Target, small ribosomal subunit protein bS16 from the Terrabacteria group: MAVKIRLKRMGAKKKPFYRIVVADSRSPRDGRFIETIGTYNPVAEPAEIKIDEELALKWLQNGAKPSDTRSLLSKQGLLEKFHNLKYGK

Starting antibody Fv, with its heavy chain (HC) and light chain (LC) each numbered sequentially: VH: QVQLVQSGAEVKKPGASVKVSCKASGYTSDFTRMNWMRQAPGQGLEWMGWILPDVGVTTYADKFQGRVTFTLDTSISTAYMELSRLRSDDTAVYYCAREISDKNTGALAKWGQGTLVTVSS VL: DVVMTQSPLSLPVTLGQPASISCRSSQSLLHSNGNNYLHWYLQKPGQSPQLLIYLASNRGWGVPDRFSGSGSGTDFTLKISRVEAEDVGVYYCMQTFQGPRTFGQGTKLEIK

Folding the sequences together gives this model.
């Protein structure tokens, strides 16, 4: 089963707000999401990136692939932490 | 590492519109805001707003709300700023600038070369 | 809006001497995460602005170590330990703590 870490737009047109979700790539349009791991508010100052770090690392270790979220996870240092867990113990 | 190249100088009459382009060479999707500023001759810098290219979200300073529009064409890695109903006090050099890509600071790491827009009757 | 006030507005300096520029904000720029959202730029004659300092005290990429930033809350300082000819231009502080983002008026540094 292929799973992705992606953004899901929430809220109204003039109030952009996103959930960072783990989803099965087989059902992208029916709103079938496995789990929410964070939120992203791009209009906040500074921009708000809130990620449950333990949960995100668990899914990355289970093979979830960042799609449109790769750079957001990188900005939070999570991809470096994942690399260290995978290769550094 | 990203270079920003802006369109050439423009001369406009009051009431017209201008559209300034900002082409980003080496751009990759990384959720980094593209900001727009202007600088009237002999004056300081003024922030106009930003666009987040990855999702198309825009924020405009209240002073420009309703007159300015930020857009982008991802196929050619180009951002645009359009300012309508031009007045003589819109004469300025217009800059695009990209935030530091690996930090969430708002600091403007890369600037375009500037585009002079002259509004005269 | 957060008002940014720079002093002095004009700064003649002798080559090789230190220089200091002040920036004061109308409200604190210190975030609960411990960072001050205050940045410094240099605009050399005929050029675009370039980043010198971000988050009050961090040098941008390729910025010489003679440039340093300090301060917190509402009062910030940019220092140049030994002014070189290439440092001529207008210095701006900018806040990104609260929208709209705002700049100081600029400080023109000249060699005297």
């Amino acid at each position: 089963m292929a799973v992705k870490i992606r953004l899901k737009r929430m809220g109204a047109k003039k109030k952009p707000f996103y959930r960072i979700v783990v989803a099965d790539s087989r059902s992208p349009r029916d709103g079938r999401f496995i789990e929410t791991i964070g939120t992203y508010n791009p209009v906040a100052e500074p921009a708000e990136i809130k990620i449950d770090e333990e949960l995100a690392l668990k899914w990355l270790q289970n093979g979830a692939k960042p799609s449109d979220t790769r750079s957001l996870l990188s900005k939070q240092g999570l991809l470096e932490k994942f690399h260290n867990l995978k290769y550094g113990k | 590492q990203v270079q920003l190249v802006q369109s050439g100088a423009e001369v406009k009459k009051p009431g017209a519109s201008v559209k300034v382009s900002c082409k980003a060479s080496g751009y990759t999707s990384d959720f980094t805001r593209m900001n727009w500023m202007r600088q009237a001759p002999g004056q300081g810098l003024e922030w106009m707003g930003w666009i987040l290219p990855d999702v198309g979200v825009t924020t405009y300073a209240d002073k420009f709300q309703g007159r300015v529009t930020f857009t982008l064409d991802t196929s050619i890695s180009t951002a645009y700023m359009e300012l309508s109903r031009l007045r003589s006090d819109d004469t300025a050099v217009y800059y695009c600038a990209r935030e530091i890509s690996d930090k969430n600071t708002g600091a403007l790491a890369k600037w375009g070369q500037g585009t002079l827009v002259t509004v005269s009757s | 809006d957060v008002v940014m006030t720079q002093s002095p507005l004009s700064l003649p300096v002798t080559l090789g001497q230190p220089a200091s520029i002040s920036c004061r904000s109308s409200q604190s720029l210190l975030h609960s995460n411990g960072n001050n959202y205050l940045h410094w730029y240099l605009q050399k004659p005929g050029q675009s602005p370039q980043l010198l300092i971000y988050l009050a005290s961090n040098r941008g990429w390729g910025v010489p170590d003679r440039f340093s930033g300090s301060g917190s809350g509402t009062d910030f300082t940019l220092k140049i330990s030994r002014v070189e000819a290439e440092d001529v231009g207008v210095y701006y502080c900018m806040q990104t703590f609260q929208g709209p983002r705002t700049f100081g008026q600029g400080t023109k540094l000249e060699i005297k």

Every structure described here, and every gain, loss or lack of change in binding, was estimated by computation rather than measured.

## Mutant 1: HC Trp50 to Tyr

Changing HC Trp50 to Tyr in CDR-H2 was predicted to impair binding relative to the starting design, which served as the template. The tryptophan had rested against Pro42 and Val43 in a target loop, whereas the mutant could not be placed reliably on the target. Tyrosine is also aromatic, but its smaller, more polar ring probably covered this nonpolar patch less well.

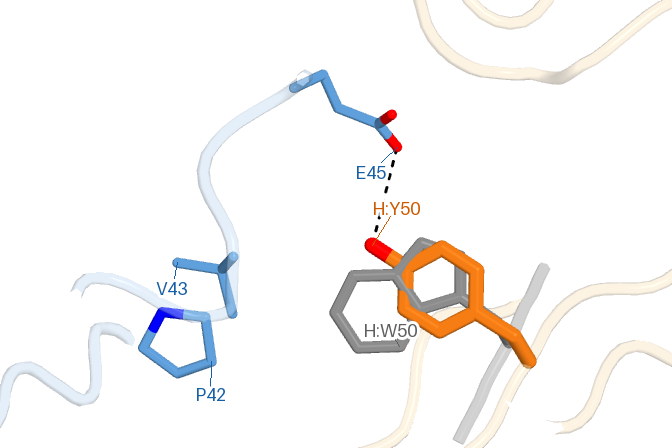
HC Trp50 to Tyr, with the old side chain in gray, the new one in orange, and target Pro42, Val43 and Glu45 in blue. Throughout, dashed lines are the polar contacts of just the one model drawn; a bond that most other predictions lack is treated as absent in the text.

## Mutant 2: HC Ser101 to Gln

With HC Ser101 to Gln in CDR-H3, predicted binding was essentially unchanged. The serine had hydrogen-bonded through its backbone to target Lys75. Glutamine made no lasting contact, and the salt bridge from HC Arg33 to target Glu45 also disappeared. The contacts did not explain why these losses cost so little, and the template kept its serine.

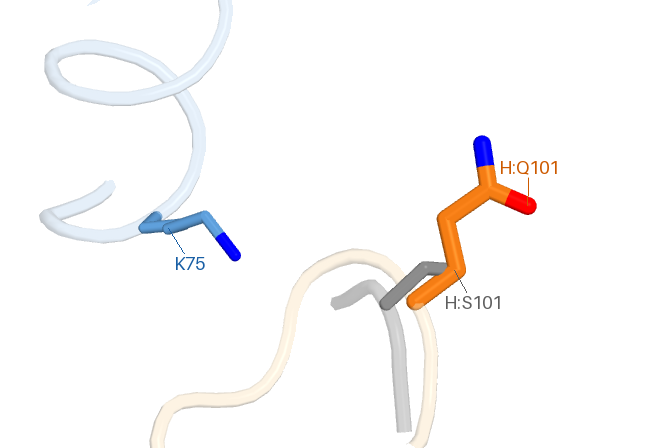
HC Ser101 to Gln, shown with target Lys75.

## Mutant 3: HC Arg33 to Tyr

The modelled interface deteriorated on mutating HC Arg33 to Tyr in CDR-H1. Arginine had formed hydrogen bonds to the backbone of target Pro42 and Ala44, along with a salt bridge to target Glu45. The mutant had no well-defined binding position, perhaps because a rigid, neutral ring could not replace a flexible, charged side chain rich in hydrogen-bond donors.

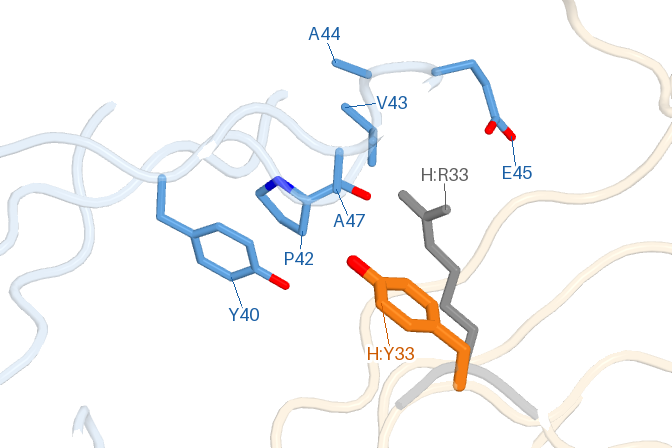
HC Arg33 to Tyr, overlaid on the template's pose, with target Tyr40, Pro42, Val43, Ala44, Glu45 and Ala47.

## Mutant 4: HC Leu52 to Asn

HC Leu52 to Asn in CDR-H2 left predicted binding about the same. Leucine's packing against target Tyr40 gave way to a hydrogen bond with that residue, and HC Asp54 gained a hydrogen bond to target Ser71 and a salt bridge to target Lys75. Meanwhile, HC Asp30 lost its backbone hydrogen bond to target Ser71, and HC Phe31 lost its packing against target Leu7 and Tyr40. Gains and losses apparently cancelled, and the mutation was not carried forward.

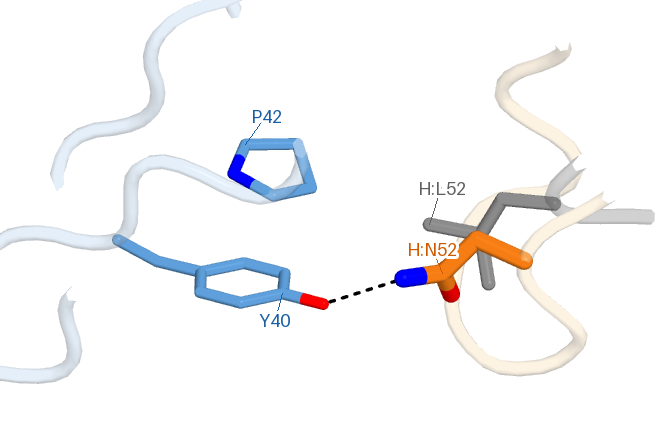
HC Leu52 to Asn, beside target Tyr40 and Pro42.

## Mutant 5: HC Asp30 to Thr

The CDR-H1 mutation HC Asp30 to Thr was predicted to diminish binding. Aspartate had bonded to target Ser71 through its backbone, which threonine could in principle also do, yet no dependable complex emerged. The aspartate side chain may have mattered indirectly, through its charge or its influence on loop shape.

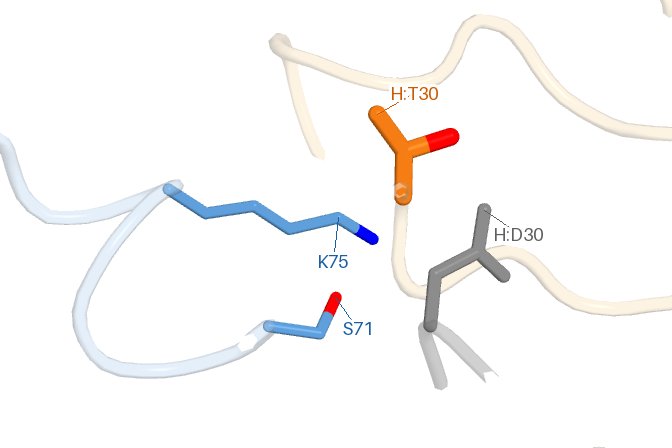
HC Asp30 to Thr, with target Ser71 and Lys75.

## Mutant 6: HC Asp30 to Pro

Predicted binding was reduced by HC Asp30 to Pro. The mutant's placement was too uncertain to tell whether the backbone hydrogen bond to target Ser71 survived. Proline restricts the backbone and lacks an amide hydrogen, but since threonine had also fared poorly, losing aspartate was the simpler explanation.

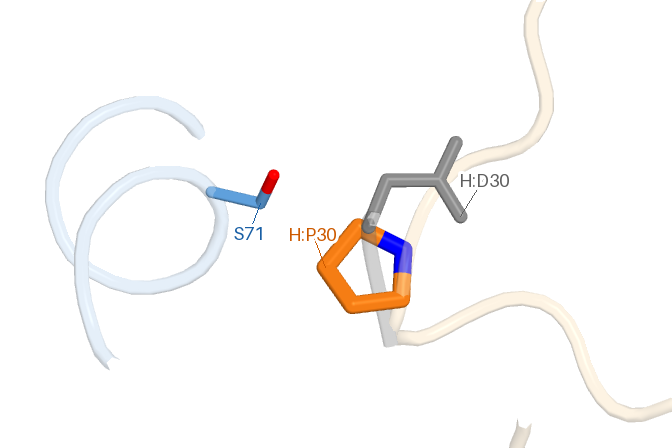
HC Asp30 to Pro, shown with target Ser71.

## Mutant 7: HC Val57 to Pro

Mutating HC Val57 to Pro in CDR-H2 was predicted to impair binding. Valine had made a nonpolar contact with Pro16 in a target loop, and the mutant settled into no convincing arrangement. Proline is similarly small and nonpolar, so its constraint on the backbone was a plausible cause.

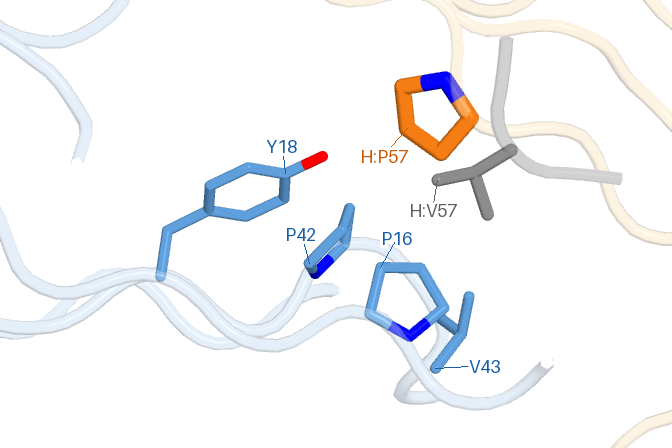
HC Val57 to Pro, with target Pro16, Tyr18, Pro42 and Val43.

## Mutant 8: HC Thr32 to Arg

With HC Thr32 to Arg in CDR-H1, the modelled interface deteriorated. Threonine had only grazed target Lys75, and the arginine mutant could not be positioned with confidence. A long, positive side chain near a lysine may have brought both crowding and charge repulsion.

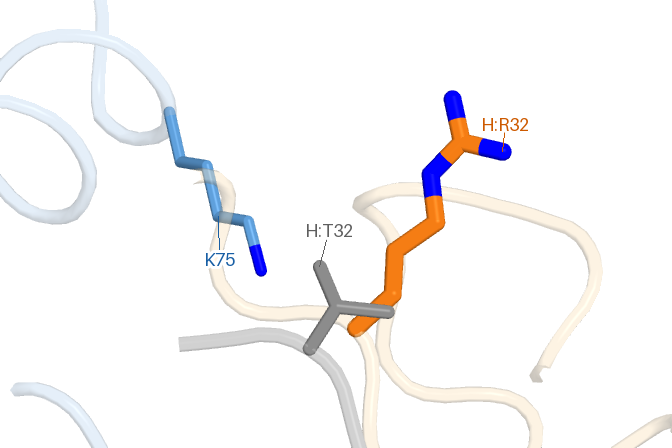
HC Thr32 to Arg, beside target Lys75.

## Mutant 9: HC Val55 to Leu

The CDR-H2 mutation HC Val55 to Leu was predicted to improve binding. Both side chains lay against Tyr18 on a target strand, so the kind of contact stayed the same. Leucine reaches one carbon farther and probably fitted the aromatic surface more closely. This mutant became the template.

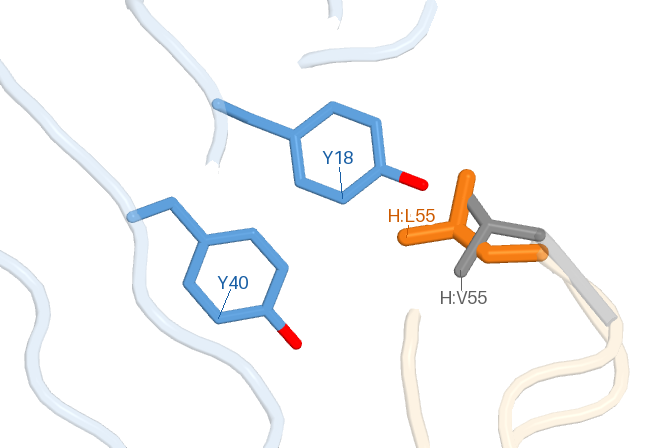
HC Val55 to Leu, with target Tyr18 and Tyr40.

## Mutant 10: HC Leu52 to Phe

Changing HC Leu52 to Phe was predicted to diminish binding sharply. In the new template, this leucine made only glancing contact with target Tyr40 and Pro42, and with phenylalanine no reliable binding position was found. Asparagine, close to leucine in size, had been tolerated in the earlier template, which suggested that room was more limiting here than polarity.

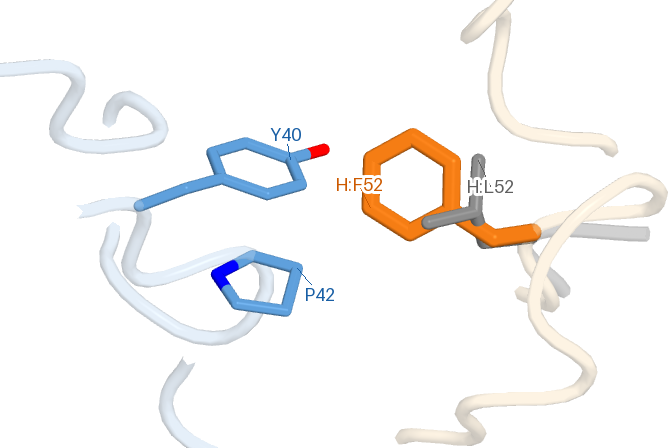
HC Leu52 to Phe, shown with target Tyr40 and Pro42.

## Mutant 11: LC Thr96 to Arg

After the mutation of LC Thr96 to Arg in CDR-L3, predicted binding was reduced. Threonine had scarcely reached target Glu45 and Pro46, while arginine formed a salt bridge with the former and packed against the latter. These added contacts did not explain the result. One possibility was that a bulky positive residue fitted poorly near LC Arg101, which already paired with that glutamate.

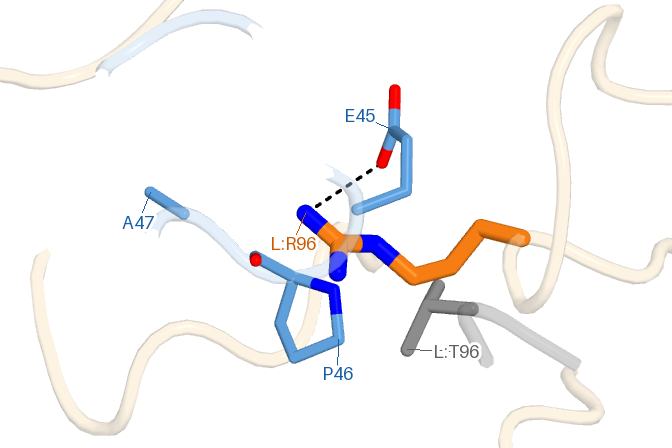
LC Thr96 to Arg, with target Glu45, Pro46 and Ala47.

## Mutant 12: LC Phe97 to Asn

The modelled interface improved with LC Phe97 to Asn in CDR-L3. Old and new side chains alike only brushed target Glu45 and Pro46, but LC Arg101 now packed against Glu45 in addition to forming its salt bridge. The benefit may therefore have been indirect, with a smaller, polar residue letting the loop settle against the target. The mutation joined HC Leu55 in the template.

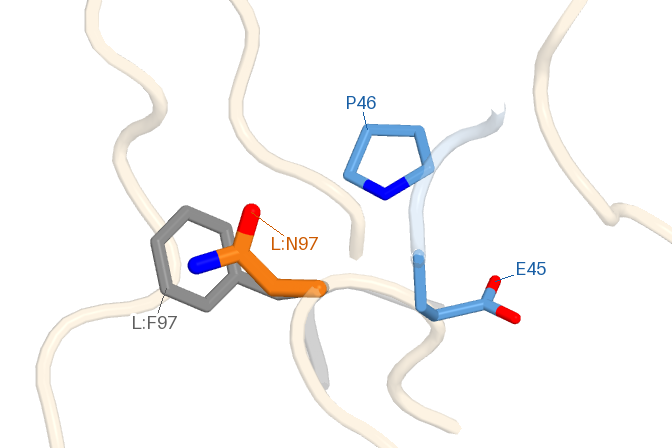
LC Phe97 to Asn, beside target Glu45 and Pro46.

## Mutant 13: LC Thr96 to Arg, next to Asn97

LC Thr96 to Arg, repeated on the updated template, was again predicted to impair binding. As before, threonine's marginal contacts became a salt bridge to target Glu45 and packing against target Pro46. HC Phe31 also gained packing against target Ser71 and a backbone hydrogen bond to target Lys75, while HC Trp50 gained a hydrogen bond to target Glu45. In both backgrounds, arginine seemed to carry a cost that the contacts did not reveal, and threonine stayed.

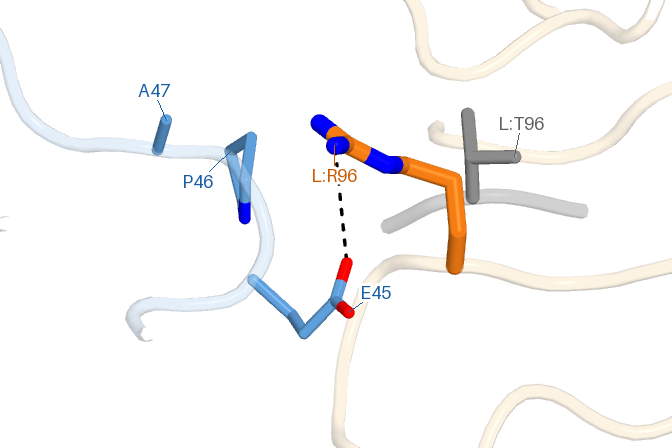
LC Thr96 to Arg in the LC Asn97 template, with target Glu45, Pro46 and Ala47.

## Mutant 14: LC Arg101 to Phe

With LC Arg101 to Phe in CDR-L3, predicted binding was reduced. Phenylalanine preserved the packing against target Glu45 but could not form the salt bridge. Elsewhere, hydrogen bonds appeared from the HC Phe31 backbone to target Lys75 and from HC Trp50 to target Glu45, while those from the HC Ser101 backbone to target Lys75 and from HC Asn104 to the target Ala47 backbone vanished. The missing charge pair was a likely cause, although these other shifts may have contributed.

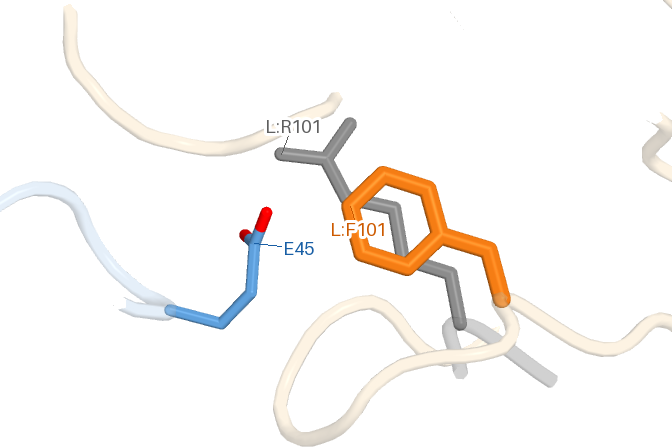
LC Arg101 to Phe, shown with target Glu45.

## Mutant 15: HC Asn104 to Ile

Mutating HC Asn104 to Ile in CDR-H3 was predicted to boost binding. Asparagine had hydrogen-bonded to the backbone of target Ala47. Isoleucine instead nestled against Ile49 on a target strand and Lys75 on a target helix. Lysine offers a hydrocarbon stem beneath its charged tip, and burying such nonpolar surface probably outweighed the lost hydrogen bond. The mutation was added to the template.

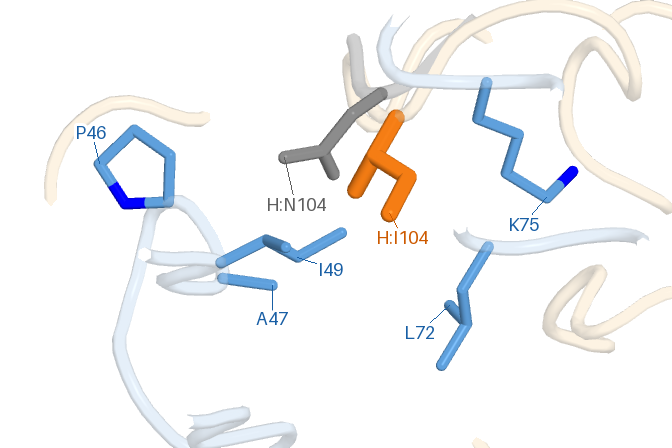
HC Asn104 to Ile, with target Pro46, Ala47, Ile49, Leu72 and Lys75.

## Mutant 16: HC Asp30 to Phe

On changing HC Asp30 to Phe, the modelled interface deteriorated. In this template the aspartate's backbone bonded to target Lys75, whereas the phenylalanine's backbone bonded to target Ser71. That exchange alone did not account for the outcome. Threonine, proline and phenylalanine all removed a negative charge, so attraction to the nearby target lysine may have favored aspartate, which was retained.

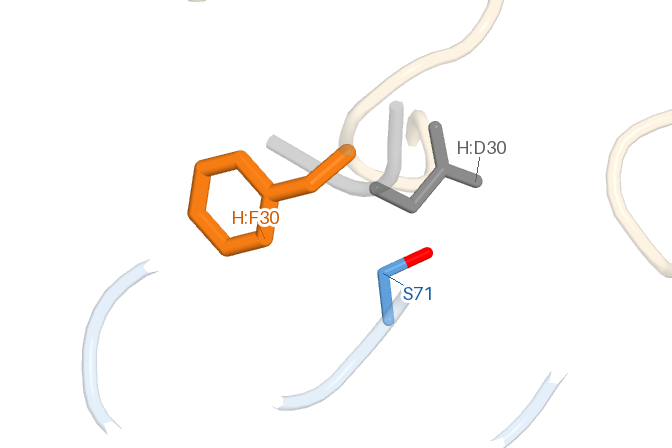
HC Asp30 to Phe, beside target Ser71.

## The final design and what the predictions favored

The best design was mutant 15, which combined HC Val55 to Leu, LC Phe97 to Asn and HC Asn104 to Ile. Its predicted binding was greatly improved over the start, although its interface was modelled with only moderate confidence.

Final sequence: VH: QVQLVQSGAEVKKPGASVKVSCKASGYTSDFTRMNWMRQAPGQGLEWMGWILPDLGVTTYADKFQGRVTFTLDTSISTAYMELSRLRSDDTAVYYCAREISDKITGALAKWGQGTLVTVSS VL: DVVMTQSPLSLPVTLGQPASISCRSSQSLLHSNGNNYLHWYLQKPGQSPQLLIYLASNRGWGVPDRFSGSGSGTDFTLKISRVEAEDVGVYYCMQTNQGPRTFGQGTKLEIK

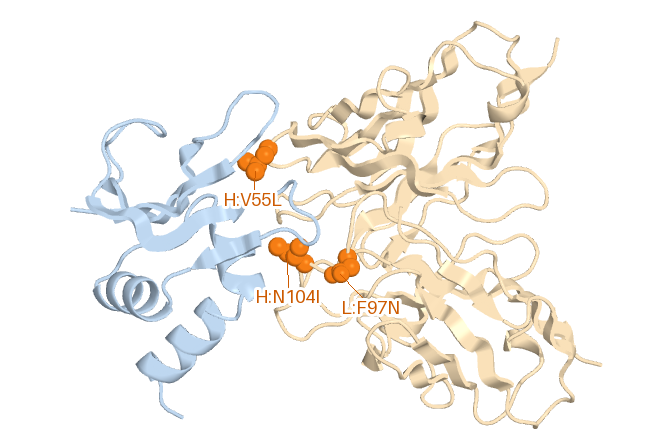
The whole final complex, with the target in pale blue, the binder in pale orange, and the side chains of HC Leu55, HC Ile104 and LC Asn97 as orange spheres.

The predictions favored a largely nonpolar heavy-chain surface. Aromatic side chains carried part of it, with HC Phe31 against target Leu7, Tyr40 and Leu72, and the broad ring of HC Trp50 over target Pro42 and Val43. Aliphatic residues supplied the rest: HC Leu55 on target Tyr18 and Tyr40, HC Val57 on target Pro16, and HC Ile104 on target Ile49 and Lys75. The light chain added the rings of LC His31 and Tyr37 against target Pro46.

The favored polar contacts centered on two charged target residues. Glu45 was best served by the positive side chain of LC Arg101, and Lys75 bonded to the backbones of HC Asp30 and Ser101. Aspartate was preferred over every replacement tried at HC position 30, and asparagine over phenylalanine at LC position 97. HC Arg33 was preferred over tyrosine in the starting design, though it was not among the main final contacts.

The predictions argued against bulky residues where the template made only light contact, namely arginine at HC position 32 or LC position 96 and, above all, phenylalanine at HC position 52. They also disfavored proline at HC position 57, the smaller tyrosine ring at HC position 50, and an uncharged phenylalanine at LC position 101. Overall, modest adjustments to nonpolar packing served this target better in the models than adding large side chains or extra positive charge.